The site on this DUF1330 domain-containing protein from Pseudomonadota posed a problem of desolvation. Its strands, loops and helices were rich in acidic and polar side chains, with a few hydrophobic ones among them, and a binder covering such a surface must make up for the water it displaces. A nanobody was changed here in steps, each applied to the best design so far, called the parent. All structures and effects on binding were computed, and none was measured.

Target sequence: MSGYFIVRCEYFDEEEYRAYAKLAADAVKTFNGNFLVTGKGAQNQQESGCLPKTVVVKFNSYQDALSCYQSDLYKKALNFIEKSSDRDFVIVEGLD

Starting nanobody: EVQLVESGGGLVQAGESLRLSCAASGSTFGIQLMGWYRQPPGKQREGVAAITSGDGAAYAESVKGRFAISKANAKNTVYLQMNSLRPEDTAVYYCKVRQGYVRYWGQGTQVTVSS

A model of the two together, with the target as the first chain:
């Protein structure tokens, strides 16, 4: 069964975000993840919530998604935004 | 647990200023991000300004140059100085803090700007 990062997010420091994004992209690639939504596209908020960006990454398995998030590279990426981001980050199993 | 109390809202004329305050109390150790959000009448809540523990500040484009966020760590208080107010700034203003992965919100304070 596939795995997904589903992330609603806001970033408050451009340099820290850029550093995070570089390492996070490398970790996603290492675990064969594919970005389906990157936060650069349109977002139209229909109900409650105020996080302005959404990211969706698909992995071949739920375990790959978990392993990517728990990897040393991803943990290193997270340190760049620890104090300058606000995120709802969930890892879920898909149907496929 | 953290409790947040906003104050300083009110009715003002366009071009005037207000200063909002948000006092945090309770278990305030480890607050990393403090910010202001607003909900205009009939609209979704939107971000206004945020300040990190390292004093980095970020602003919504619509308020840059008019609003300034600051904090007094000794008082566990975040401030929003709102200058050159416009009718479109009319909203309920909410304080938010992030402590680890937990968010806390205040009750909101009404700001009304008449033309």
């Amino acid at each position: 069964m596939s795995g997904y990062f589903i992330v609603r997010c806001e970033y408050f420091d451009e340099e820290e975000y850029r550093a995070y994004a570089k390492l996070a992209a490398d970790a996603v690639k290492t675990f064969n993840g594919n970005f389906l939504v990157t936060g650069k596209g349109a977002q139209n908020q229909q109900e409650s919530g105020c996080l302005p960006k959404t990211v969706v990454v698909k992995f071949n398995s739920y375990q790959d998604a978990l392993s990517c998030y728990q990897s040393d590279l991803y943990k290193k990426a997270l340190n760049f935004i620890e104090k300058s981001s606000d995120r709802d980050f969930v890892i879920v199993e898909g149907l496929d | 647990e953290v409790q947040l109390v906003e104050s300083g809202g009110g009715l003002v004329q366009a071009g005037e200023s207000l200063r909002l305050s948000c006092a945090a109390s309770g278990s305030t150790f480890g607050i990393q991000l403090m910010g202001w959000y607003r909900q205009p009448p009939g609209k979704q809540r939107e971000g206004v300004a945020a300040i990190t523990s390292g004093d980095g500040a970020a602003y919504a484009e619509s308020v840059k140059g008019r609003f300034a966020i600051s904090k007094a760590n000794a008082k566990n208080t975040v401030y929003l100085q709102m200058n050159s107010l416009r009718p479109e700034d009319t909203a309920v203003y909410y304080c938010k803090v992030r402590q680890g992965y937990v968010r806390y919100w205040g009750q909101g304070t009404q700001v009304t700007v008449s033309s």

Residues were numbered sequentially along each chain, without an antibody numbering scheme.

The first step, Q32S + Y101W, was predicted to strengthen binding. In CDR3, Y101 had made no steady contact, whereas W101 lay against the target's L78, I81 and E82, a partly hydrophobic helical patch that plausibly suited the larger ring. In CDR1, Q32 had only grazed target E82 and K83, while S32 settled against K83. Elsewhere, binder L33 reached target S85, binder T52 met target F12, and binder R98 traded a hydrogen bond to the backbone of target E82 for a salt bridge with D86. Binder Q44 lost hold of target Q45. Neither change could be credited alone, and both were carried forward.

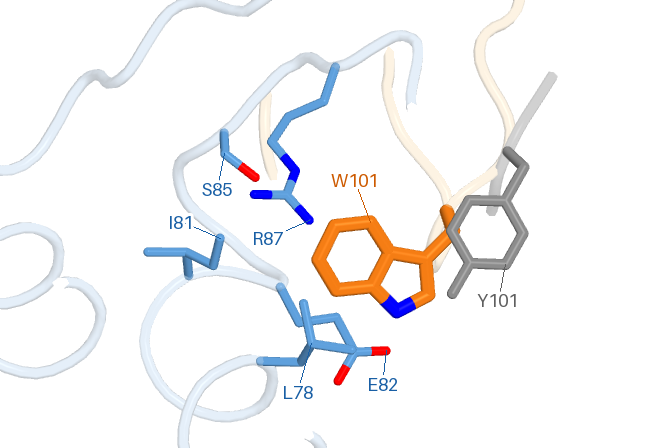
Y101W beside target L78, I81 and E82, with the old side chain in gray, the new one in orange and target residues in blue. In every panel, a dashed line is a polar contact in that particular model; the text counts only contacts that most of the models share.

The calculation disfavored the next step, S32E + A57T. The parent's S32 touched target K83, while its A57, in CDR2, had no lasting partner. The variant could not be placed reliably, so its contacts were unknown and the loss could not be assigned to either change. Both were dropped.

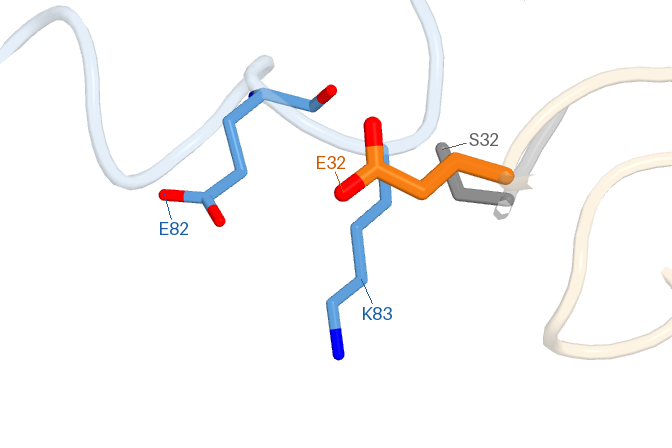
S32E near target E82 and K83.

S32K was predicted to weaken binding, and it gave no dependable pose. Repulsion from target K83 was conceivable, but a glutamate-bearing variant had also lost ground, so a poor fit for long, charged side chains was the more general inference. Serine stayed.

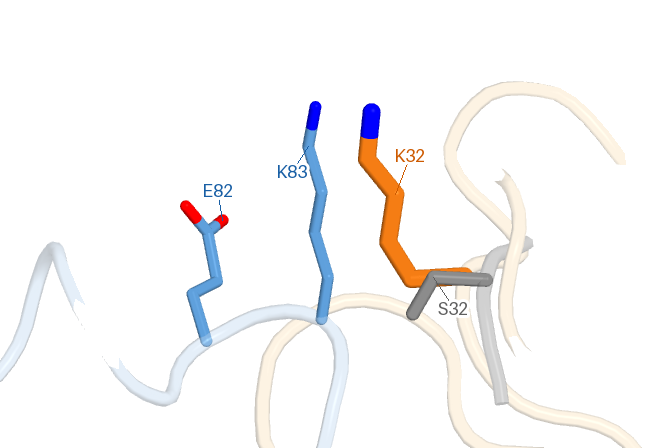
S32K alongside target E82 and K83.

A50V, in CDR2, was predicted to be harmless but brought no gain. Valine rested on target F12 as alanine had, suggesting room for a slightly larger aliphatic group beside the ring. The parent was retained.

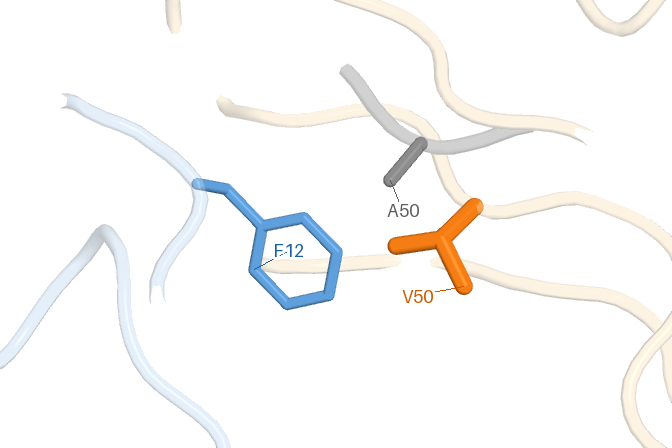
A50V next to target F12.

In CDR1, L33T was strongly disfavored. Leucine had lain against target F12 and S85, and with threonine no convincing complex emerged. The shorter, more polar side chain probably could not reproduce leucine's fit against the phenyl ring.

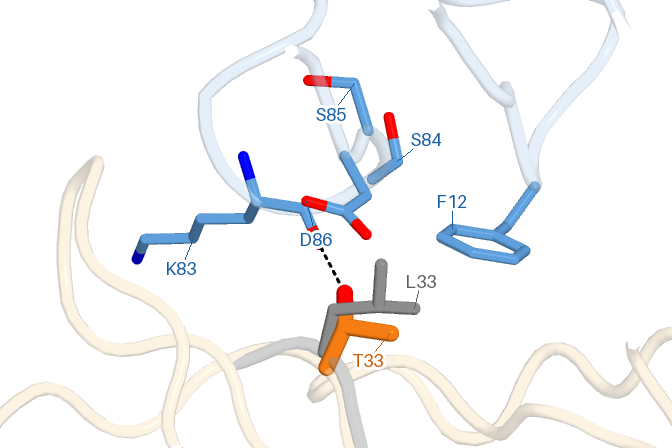
L33T with target F12 and the stretch from K83 to D86.

The CDR2 change S53Y left predicted binding about the same and was not adopted. Serine had only brushed target K83, and tyrosine found no steady partner, so the added ring apparently contributed little to the interface.

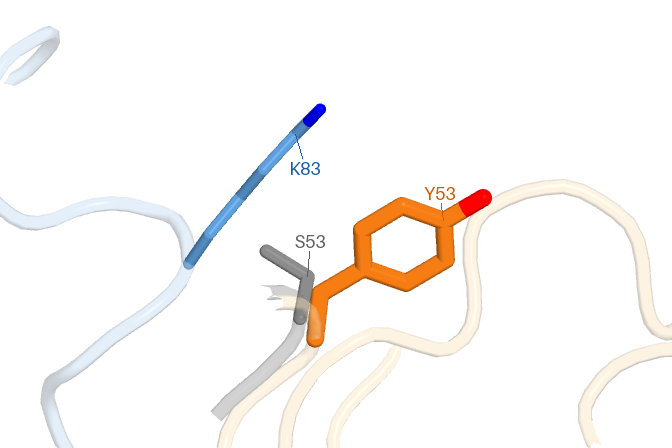
S53Y near target K83.

R103L, in CDR3, was predicted to weaken binding greatly. Arginine had formed salt bridges with target D86 and D88 and a hydrogen bond to the backbone of R87. A leucine side chain could offer this acidic strand neither charge nor a hydrogen-bond donor, which probably explained why the variant had no reliable placement.

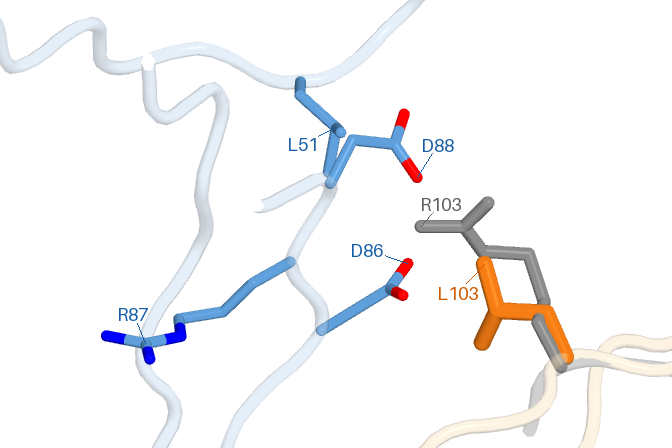
R103L laid onto the parent's pose, with target L51, D86, R87 and D88.

With L33F, the calculation went heavily against the variant. Leucine's contacts with target F12 and S85 gave way to an uncertain pose. Since phenylalanine is also hydrophobic, the result suggested that size and shape mattered at this position.

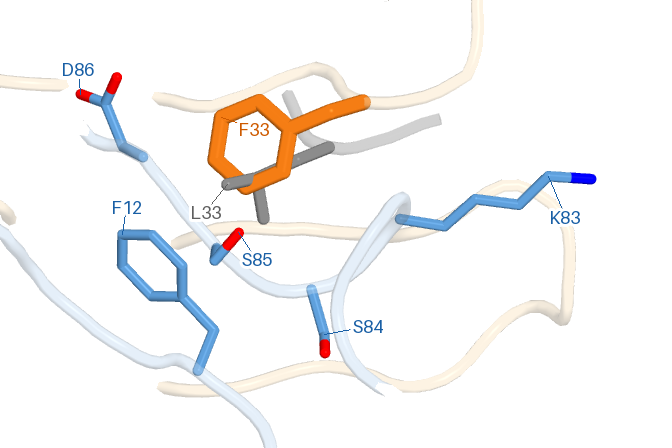
L33F among target F12, S84, S85 and D86.

A50L was predicted to be very harmful. Alanine had sat against target F12, but the leucine variant could not be positioned with confidence. Given that valine had been tolerated, leucine probably exceeded the space available.

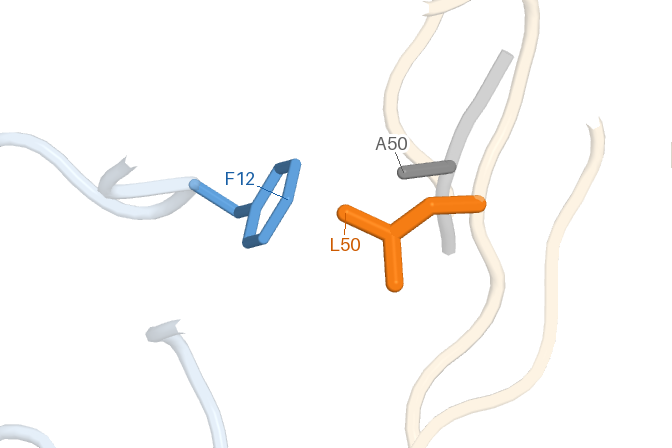
A50L beside target F12.

Predicted binding fell sharply with L33Y. No trustworthy arrangement replaced leucine's packing against target F12 and S85. As with phenylalanine, a broad, rigid ring seemed ill suited to the space, and the parent kept L33.

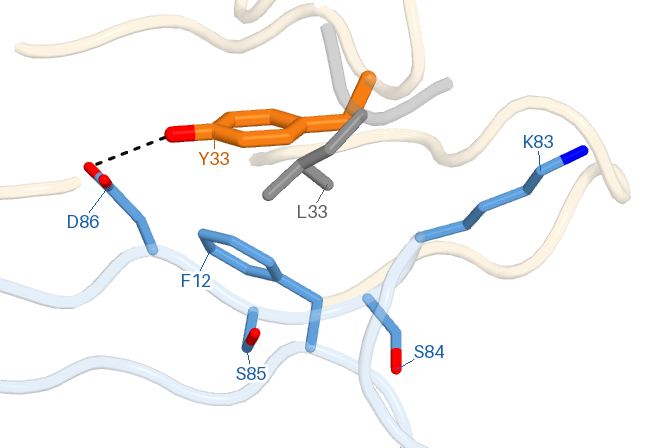
L33Y with target F12 and K83 through D86.

K96R, in CDR3, was favored by the calculation. Lysine had both leaned on target D86 and formed a salt bridge with it. Arginine kept only the bridge, while binder L33 gained contact with target S84. A planar guanidinium group can pair with a carboxylate in a particularly good geometry, although the contacts alone did not clearly explain the gain. R96 entered the parent.

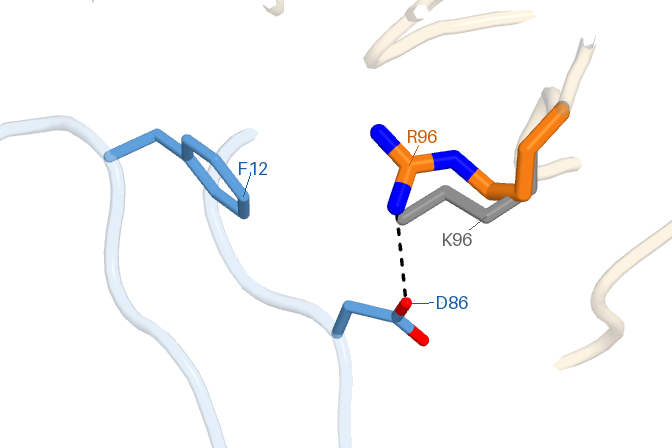
K96R with target F12 and D86.

G54K, in CDR2, was predicted to be helpful. Glycine had made no steady contact, whereas lysine formed salt bridges with target D13 and E16. Its long, positively charged side chain appeared to extend the interface to a neighboring acidic patch, and this variant became the parent.

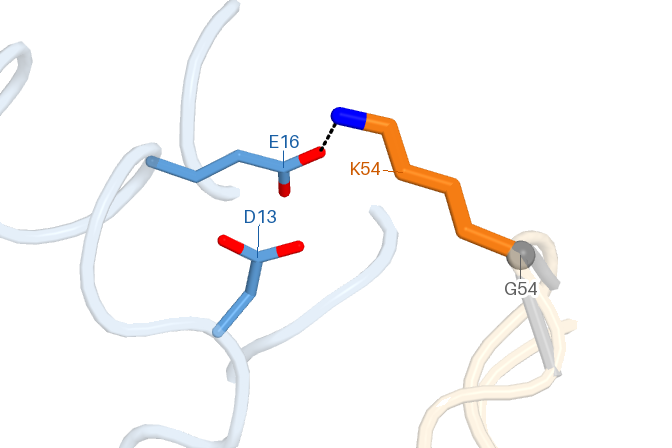
G54K with target D13 and E16.

Against this parent, L33E was predicted to weaken binding severely. Leucine now touched target F12, S84, S85 and D86, while the glutamate variant lacked a credible pose. A carboxylate there would presumably have had to shed water beside a phenyl ring and approach another negative charge.

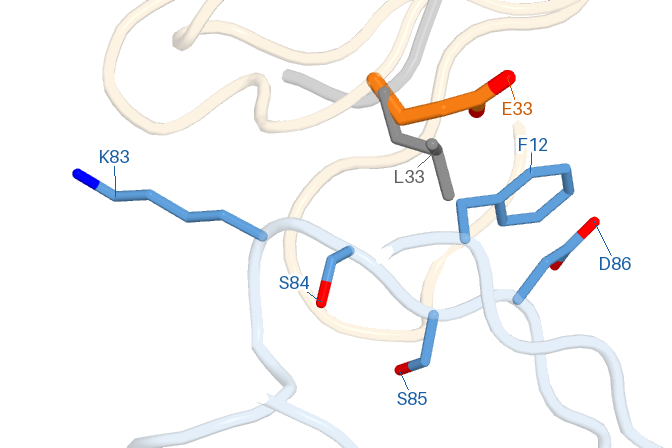
L33E laid onto the parent's pose, with target F12 and K83 through D86.

The calculation also strongly disfavored L33D, which could not be placed with any certainty. Aspartate resembles leucine in size and branching, so the loss suggested that the surface around target F12 called for nonpolar character as well as shape.

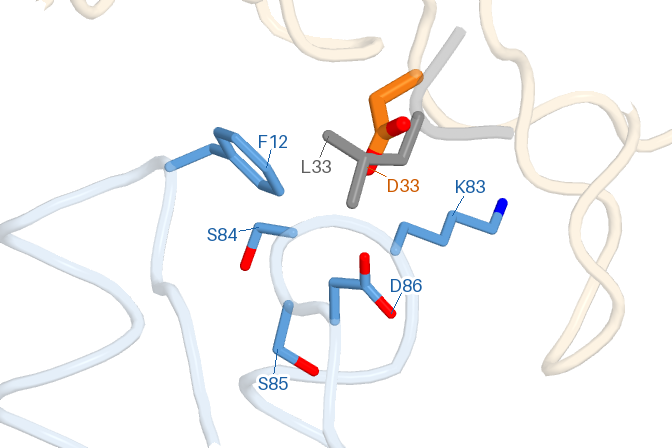
L33D near target F12, S84, S85 and D86.

A50L, repeated in the parent carrying R96 and K54, was again predicted to be very harmful. Alanine's contact with target F12 once more gave way to an unresolved complex, consistent with a size limit that the intervening changes had not relieved.

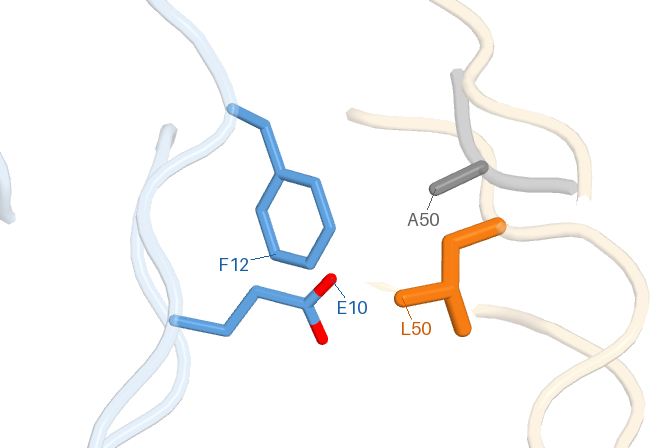
A50L with target E10 and F12.

T52F + W101Y brought a large predicted loss of binding. In the parent, T52 of CDR2 touched target F12, and W101 covered target L78, I81 and E82. The variant had no reliable pose. Phenylalanine might have crowded F12, or the return to tyrosine might have given up the helical contacts, but the step did not separate these possibilities.

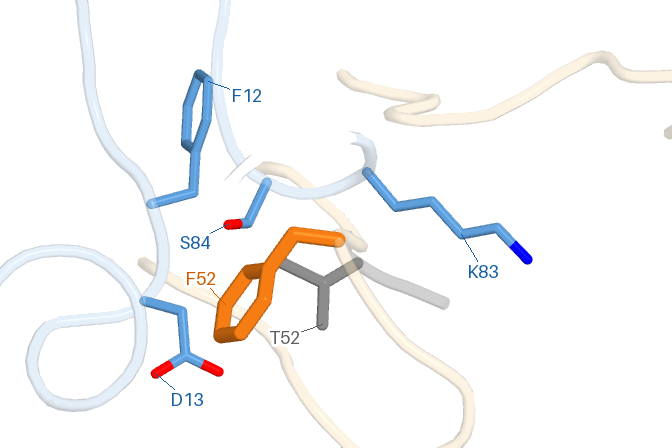
T52F among target F12, D13, K83 and S84.

S32E, made on its own, was strongly disfavored. Glutamate touched target K83 as serine had, but formed no salt bridge with it, and binder R98 lost its bridge to target D86. A nearby opposite charge had therefore not guaranteed an ion pair. Together with the earlier variants at this position, the result suggested that a long side chain of either charge disturbed the fit.

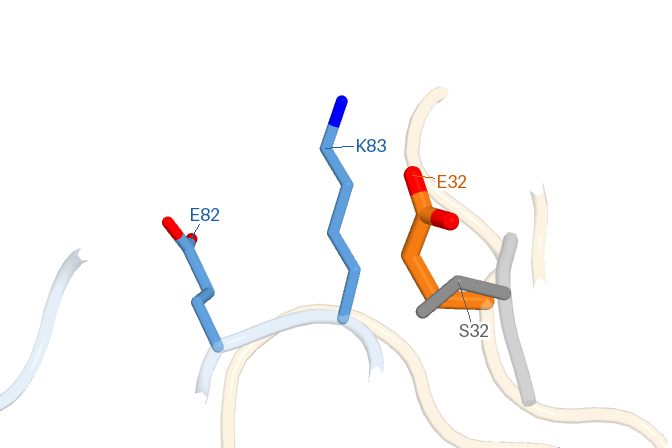
S32E beside target E82 and K83.

The best design overall was thus Q32S + G54K + K96R + Y101W. It was predicted to bind far better than the starting nanobody, although its modelled interface carried only moderate confidence.

Final nanobody: EVQLVESGGGLVQAGESLRLSCAASGSTFGISLMGWYRQPPGKQREGVAAITSKDGAAYAESVKGRFAISKANAKNTVYLQMNSLRPEDTAVYYCRVRQGWVRYWGQGTQVTVSS

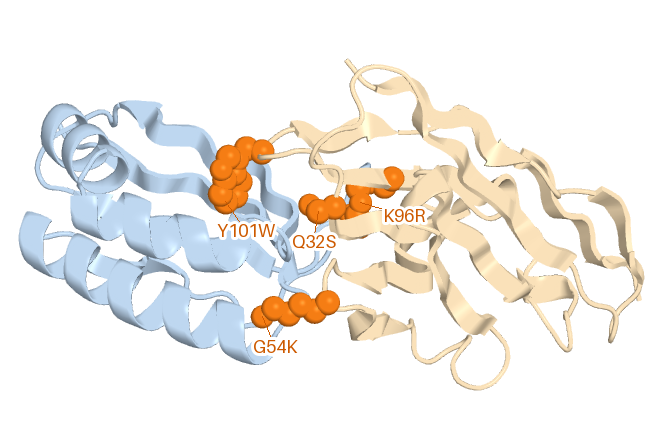
The whole final complex, with the target in pale blue, the binder in pale orange and the side chains that differ from the start as orange spheres.

Taken together, the predictions favored a binder that met the target's acidic groups with well-placed positive charges. Arginines at binder positions 96, 98 and 103 converged on target D86, with R103 also engaging target D88 and the backbone of R87, and a lysine at binder position 54 reached target D13 and E16. Around target F12, they favored closely fitted side chains on the binder: leucine at 33, alanine or at most valine at 50, and the retained threonine at 52. Binder W101 on the helical patch and a small, neutral S32 beside target K83 were favored as a pair. The framework residues Y37 and Q44 contacted target C50 and the backbone of E47, respectively, but were never varied.

The changes to avoid in the binder, on these predictions, were a hydrophobic replacement for R103, an aromatic, polar or acidic residue at 33, leucine's bulk at 50, a long charged side chain at 32, and the combination T52F + W101Y.